# Side-chain replacements in a minibinder against a DUF4440 protein

The target, a DUF4440 domain-containing protein from Sorangium cellulosum: MAPRTSMTDEHPAFGQAIRDVMERRARALVTRDLAELALLLADDFSYVNSQGTLWGKAEYLTAVDGGALRWSAQTAEEVGVRGYGDLAVVTCVVRDEGTWHGEPFSARFRSTQVYARREGVWRYIAGQSTGLDQG

The starting binder, of 93 residues: GLPTFDELEKIVKKAYKAHGDSKTLAKLLKELKKHYKALNKSVEDKDLEKFSENYEKVDDILNEIYKYLDDADKENLIGLKQAVINFYVGLVM

Predicted starting complex, target first:
């Protein structure tokens, strides 16, 4: 019998694999585990920040590590995961909380994130965020 | 977006008009302008480390004058700092 494949539906194991990567990314950010964060990003990772600037992997890691920026939490809300074989598209609202130069911040972003499975491993390959609370 | 230099300048002038002297004010405003210009340049250059370094210098000046501000101007200063924080977070995220 031929295996069944869903191109648009979330499978329980598939969706959990993607959510696990998202949770590991958030934990790595909060704990400042840059080695783990780098492992979770594909080598060809690209990111468009909420100001419209395009980062590669190295630039993104430098931006996250930069200055006196410290995350206390990153949570995802309204998470939708759609699978397309070895690709997954996530839509969510990301809440970032922490401090910068010791001053607290809380910000929300509408996010689209793309994950790819390569050699059996899911990694974050592309993302873009739009600010929701920016005035 | 990012507060203007004029918005920061107003707050420094208020603090020193009430409690400081004109030579100290002029030195603080010159340093503030220098570092805020470099901060804006760092956005153009996509240099977030330089942004953070120059903000630290700006923040040092703002913290120095904070104690001379009335409650309304203290709230305004906090709002301006929050605007810079939100802008920086938006450069990262």

The site is built largely from the target's strands and loops. Binder helices 3 and 4 flank target Trp100, while the binder's C-terminal end lies among target Leu69, Trp71, Phe105 and Phe109 and makes backbone hydrogen bonds nearby.

All structures here are predictions, and each verdict on binding comes from scoring the modelled interface, not from measurement. Every mutant is compared with the parent, the best design up to that point.

## Mutant 1: V92W

Binder Val92, at the end of helix 4, rests against target Ala63, Val64, Leu69 and Trp71. Tryptophan here gives a predicted loss, and the parent stays. The mutant cannot be placed reliably on the target, so crowding by the large indole ring is only a conjecture.

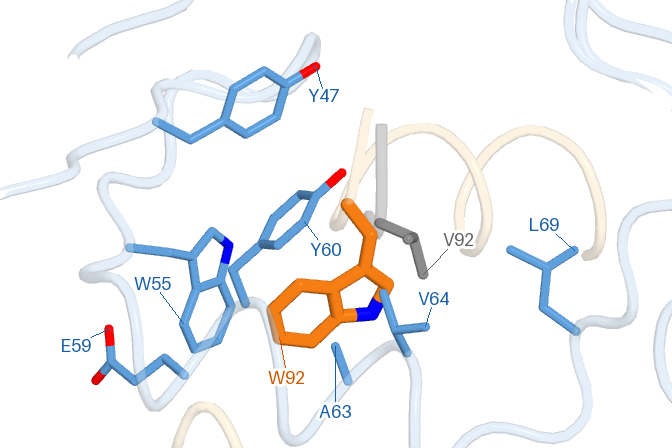
V92W beside target Ala63, Val64 and Leu69, with the old side chain gray, the new one orange and target residues blue. Each close-up shows one of several predicted models, with close polar atoms joined by dashes; a bond that most other predictions lack is treated as absent in the text.

## Mutant 2: N86Q

Binder Asn86, in helix 4, has no lasting contact with the target. Glutamine is favored by the calculation and enters the parent. Gln86 hydrogen-bonds to the backbone of target Ser106, although binder Lys46 leaves target Trp55. The extra methylene probably brings the amide within reach of the strand.

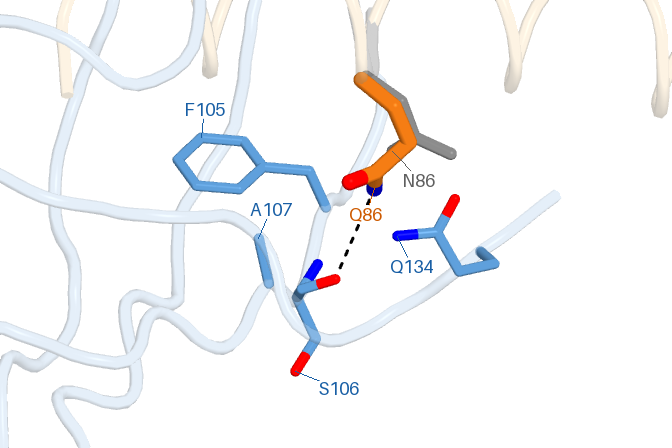
N86Q with target Phe105, Ser106 and Ala107.

## Mutant 3: Y88N

The ring of binder Tyr88, in helix 4, lies against target Leu69 and Trp100. With asparagine, predicted affinity is lower, and the replacement is dropped. Asn88 touches Trp100 but no longer Leu69, and binder Ser52 loses its backbone hydrogen bond to target His101. A short amide seems unable to span both hydrophobic neighbors.

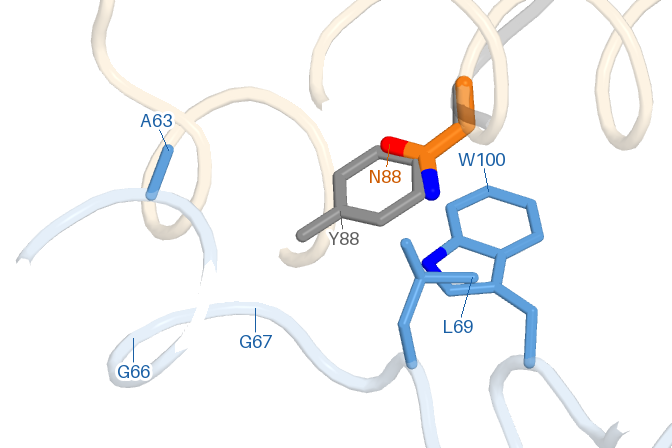
Y88N with target Leu69 and Trp100.

## Mutant 4: V92W in the N86Q background

In this parent, binder Val92 contacts target Val64, Leu69 and Trp71. Tryptophan is predicted to destabilize the complex severely, so valine stays. Trp92 keeps these neighbors and adds target Tyr60 and Ala63. The wider contact may reflect crowding rather than a good fit.

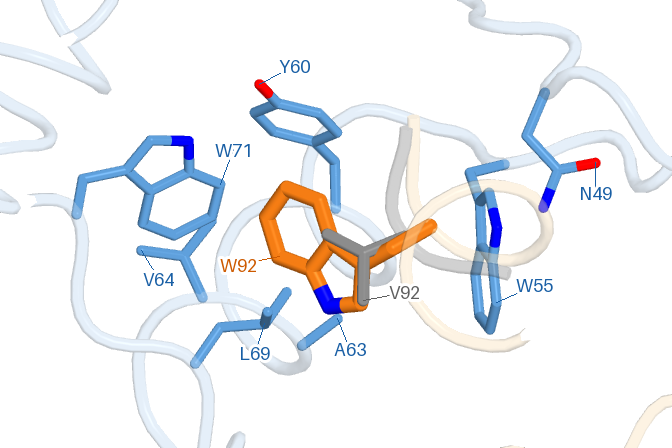
V92W with target Tyr60, Ala63, Val64, Leu69 and Trp71.

## Mutant 5: L91N

Binder Leu91, in helix 4, leans on target Gln51 and hydrogen-bonds through its backbone to target Asn49. Asparagine brings a predicted gain and is carried forward. The backbone bond survives, while the Gln51 contact disappears, as does that of binder Leu48 with target Ala63. No new contact explains the gain, though an amide may suit these polar surroundings better.

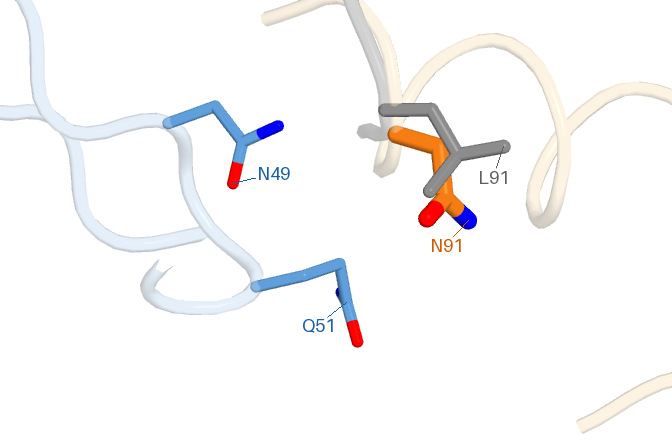
L91N with target Asn49 and Gln51.

## Mutant 6: L48Y and D59Q

In binder helix 3, Leu48 rests on target Trp55 and Asp59 grazes target His101. The double mutant is far inferior by the score and is set aside. Tyr48 finds no steady partner, whereas Gln59 hydrogen-bonds to the His101 backbone. Losing the Trp55 contact may outweigh that bond, but the two effects cannot be separated.

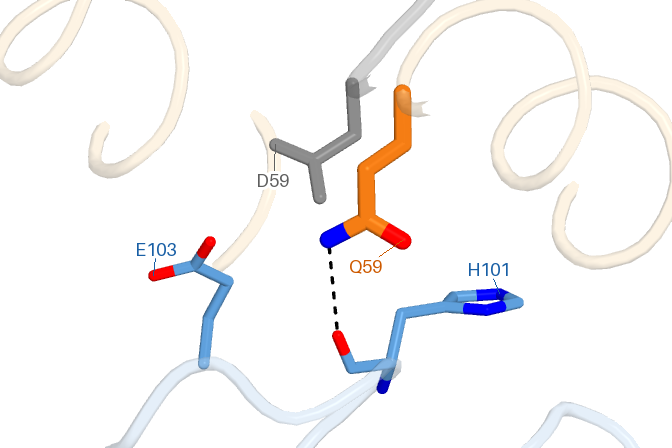
D59Q with target His101 and Glu103.

## Mutant 7: D21G

Binder Asp21 sits in a loop away from the target. Glycine leaves predicted affinity essentially unchanged, and the parent is retained. Gly21 is equally remote. Contacts of binder Glu56 with target His101 and binder Val92 with target Ala63 lapse at no evident cost.

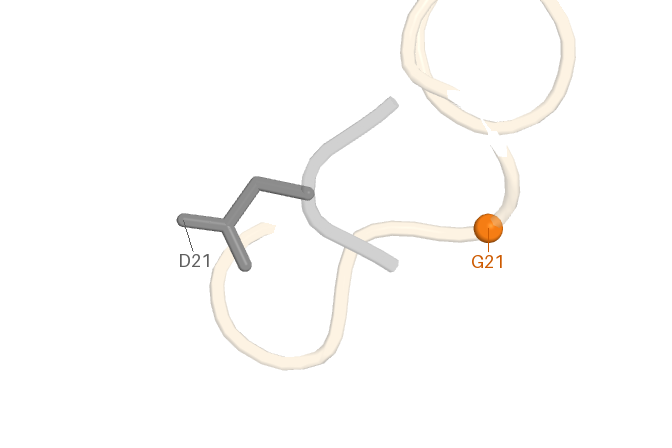
D21G, with the old binder laid onto the new pose and no target residue near enough to draw.

## Mutant 8: V92W in the N86Q/L91N background

Binder Val92 now sits against target Ala63 and Leu69. Tryptophan causes a large predicted loss and is not kept. Trp92 merely brushes target Asn49 and Trp55, and binder Ser52 parts from target Trp100. The modelled ring behaves differently in each background, but the results all suggest too little room for it.

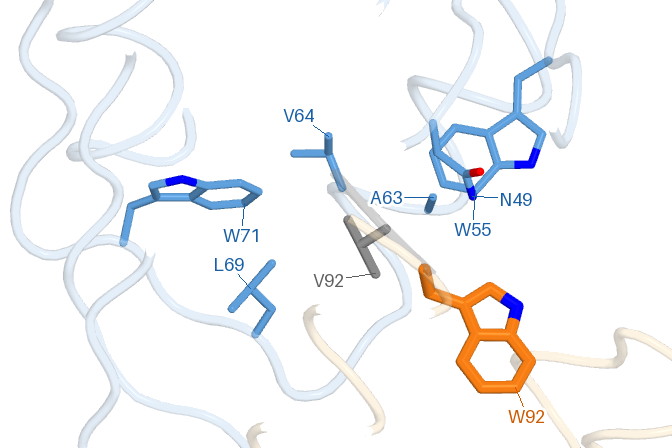
V92W with target Asn49, Trp55, Ala63 and Leu69.

## Mutant 9: M93Q

The binder's terminal Met93 nestles among target Trp71, Asp96, Phe105 and Phe109, with backbone hydrogen bonds to target Tyr47 and Ser129. Glutamine is disfavored by the calculation, so methionine remains. Gln93 gains hydrogen bonds to target Arg25, Tyr60 and Asp96 but gives up Trp71 and Phe105. Polar bonds apparently fail to repay the lost packing against aromatic rings.

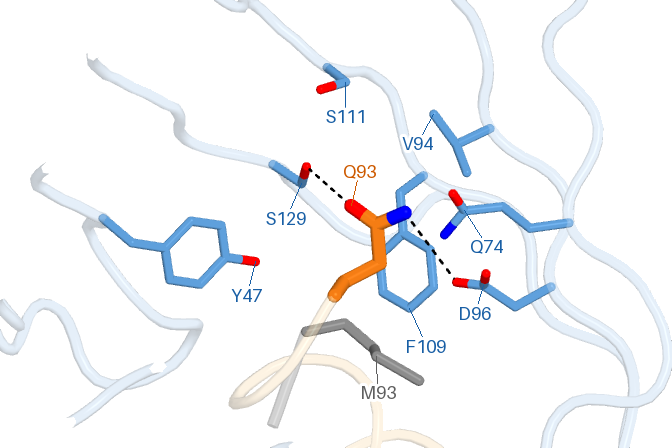
M93Q with target Tyr47, Asp96, Phe109 and Ser129.

## Mutant 10: S52F and V84Y

Binder Ser52, in helix 3, hydrogen-bonds to target Trp100 and His101, and binder Val84, in helix 4, touches Trp100. Predicted affinity is much lower with the two aromatic replacements, and both are discarded. No dependable arrangement of the complex emerges. Phenylalanine removes a bonding hydroxyl and either ring could crowd Trp100, so neither can be singled out.

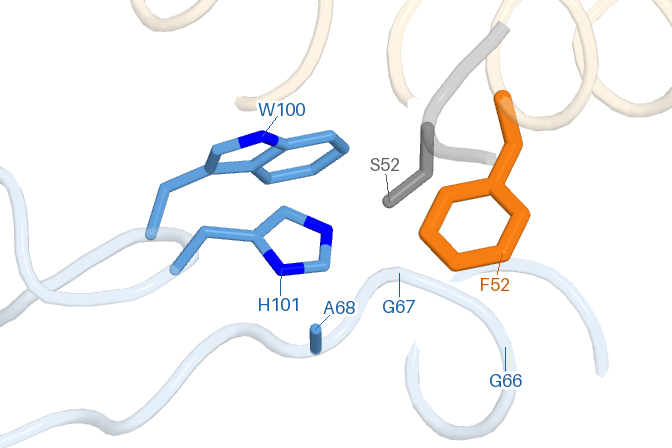
S52F with target Gly67, Trp100 and His101.

## Mutant 11: V89M

Binder Val89, in helix 4, contacts target Phe105. Methionine is about equal by the score, and the parent keeps valine. Met89 also reaches target Leu69, but binder Met93 loses target Asp96 and Phe105. The longer chain may simply trade contacts with its neighbor.

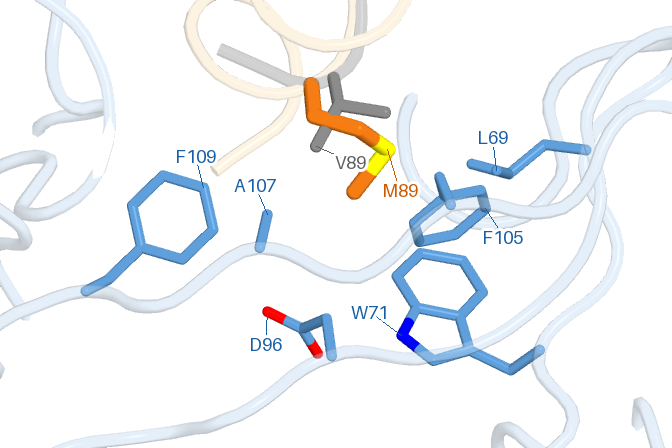
V89M with target Leu69 and Phe105.

## Mutant 12: Y88F and M93I

Binder Tyr88 spans target Leu69 and Trp100, and binder Met93 occupies the pocket by target Trp71. Together the replacements are predicted to destabilize the complex greatly, and neither is adopted. Phe88 preserves the ring's contacts, whereas Ile93 loses target Phe105 and the backbone bond to target Ser129. This points toward the branched isoleucine, although the missing tyrosine hydroxyl may also matter.

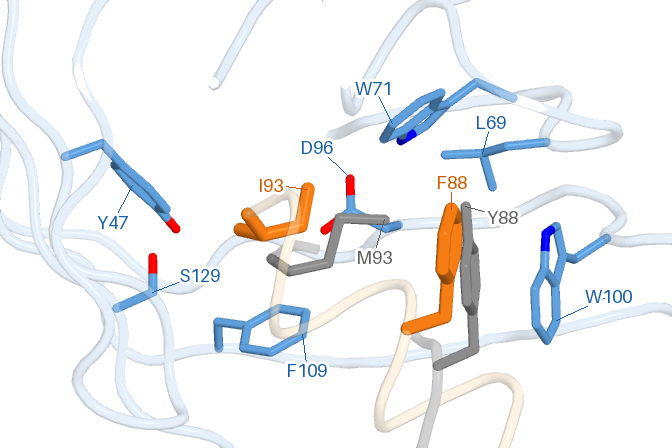
M93I and Y88F with target Leu69, Trp71, Trp100, Phe109 and Ser129.

## Mutant 13: I85L

Binder Ile85, in helix 4, fits against target Trp100, Glu103 and Phe105. Its isomer leucine is strongly disfavored by the calculation, and the parent stands. Leu85 loses Glu103, while binder Ser52 separates from Trp100 and binder Tyr55 from target His101. Moving the branch point appears to disturb how helix 3 is seated as well.

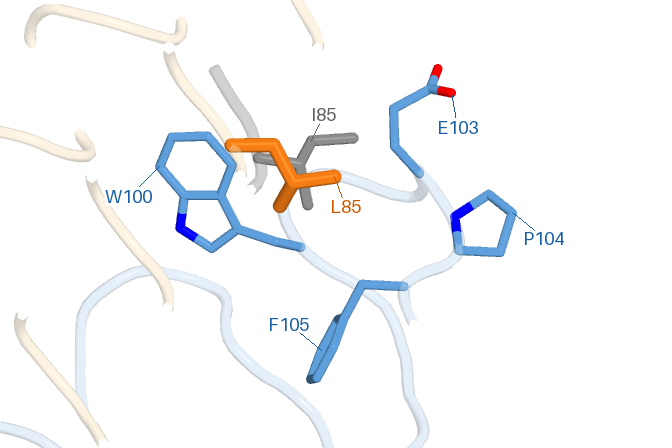
I85L with target Trp100, Glu103 and Phe105.

## Mutant 14: Y88K

Lysine replaces binder Tyr88, the ring between target Leu69 and Trp100. The predicted loss is large, and tyrosine stays. The modelled placement is too uncertain to reveal contacts. As with asparagine, a polar group probably substitutes poorly for the ring, and a buried charge would add to the cost.

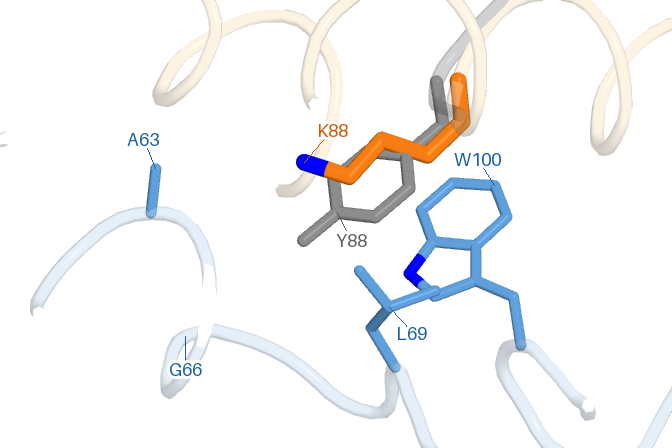
Y88K with target Leu69 and Trp100.

## Mutant 15: V84I

Binder Val84 lies against target Trp100. The isoleucine mutant is superior by the score and becomes the parent. Ile84 itself only skims Trp100; elsewhere, binder Glu49 gains a hydrogen bond to the backbone of target Gly67, and binder Glu56 leaves target His101. The local contacts do not explain the gain, which may come from a small shift of the helices.

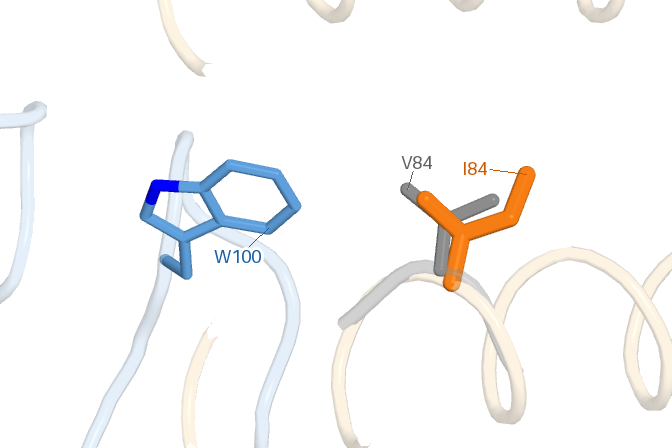
V84I with target Trp100.

## Mutant 16: V92I

Binder Val92 touches target Ala63 and Leu69. Isoleucine is predicted to destabilize the complex and is not retained. Ile92 adds contacts with target Val64 and Trp71, but binder Glu49 and Ser52 lose their hydrogen bonds to the target Gly67 backbone. Even one extra carbon may push the partners out of register, consistent with the tryptophan results.

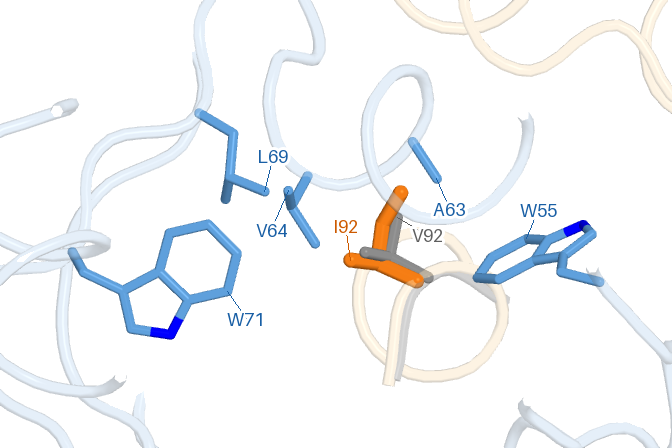
V92I with target Ala63, Val64, Leu69 and Trp71.

## Mutant 17: D59S and I78D

Binder Asp59 now lies close to the like charge of target Glu103, while binder Ile78, in helix 4, has no steady target partner. Predicted affinity is higher for the pair, and both join the parent. Ser59 lightly touches Glu103, Asp78 stays out of contact, and binder Glu56 regains target His101. Relief of repulsion is plausible, but neither replacement is tested alone, and the loss with L48Y/D59Q shows that neutralizing position 59 is no guarantee.

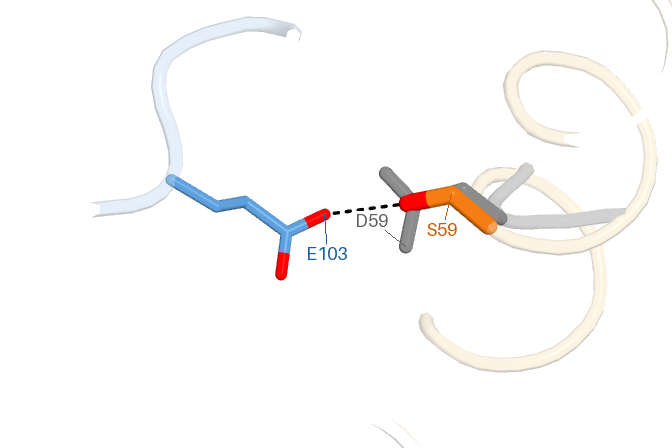
D59S with target Glu103.

## Mutant 18: K10A

Binder Lys10, in helix 1, does not engage the target. Alanine is neutral in the calculation, so the parent is unchanged. Ala10 makes no contact either, as expected this far from the site.

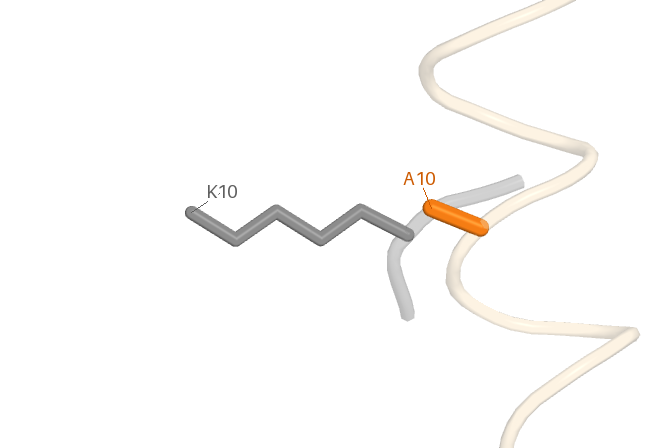
K10A, with no target residue near enough to draw.

## The resulting design

The best design is mutant 17: GLPTFDELEKIVKKAYKAHGDSKTLAKLLKELKKHYKALNKSVEDKDLEKFSENYEKVSDILNEIYKYLDDADKENLDGLKQAIIQFYVGNVM

It carries D59S, I78D, V84I, N86Q and L91N. Its predicted affinity is much higher than that of the starting binder, and its interface is modelled with confidence, including a salt bridge from binder Lys81 to target Glu103.

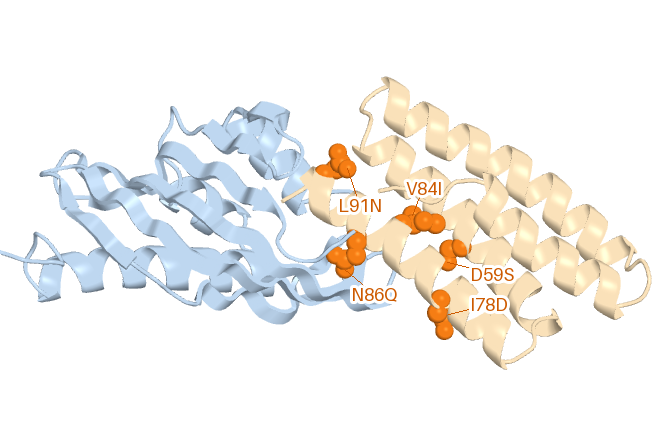
The whole final complex, with the target pale blue, the binder pale orange and side chains that differ from the start as orange spheres.

## What the target wants from a binder

The predictions favor a closely fitted hydrophobic center on binder helix 4: isoleucine at 85 against target Trp100 and Phe105, tyrosine at 88 between target Leu69 and Trp100, a compact valine at 92, and flexible methionine at 93 in the aromatic pocket. Position 89 accepts valine or methionine, and isoleucine is preferred to valine at 84.

Around this center they favor polar binder residues: glutamine at 86 to reach the target Ser106 backbone, and asparagine at 91 beside target Asn49. The best design also keeps a small hydrogen-bonding serine at 52 and leucine at 48, and has an uncharged serine at 59 near target Glu103, though these three positions are varied only in pairs with others.

The calculations argue against extra bulk at binder position 92, leucine at 85, asparagine or lysine at 88, and glutamine at 93. A replacement that adds contacts can still bring a predicted loss, so it is worth checking that the existing packing and the hydrogen bonds of binder Ser52 survive.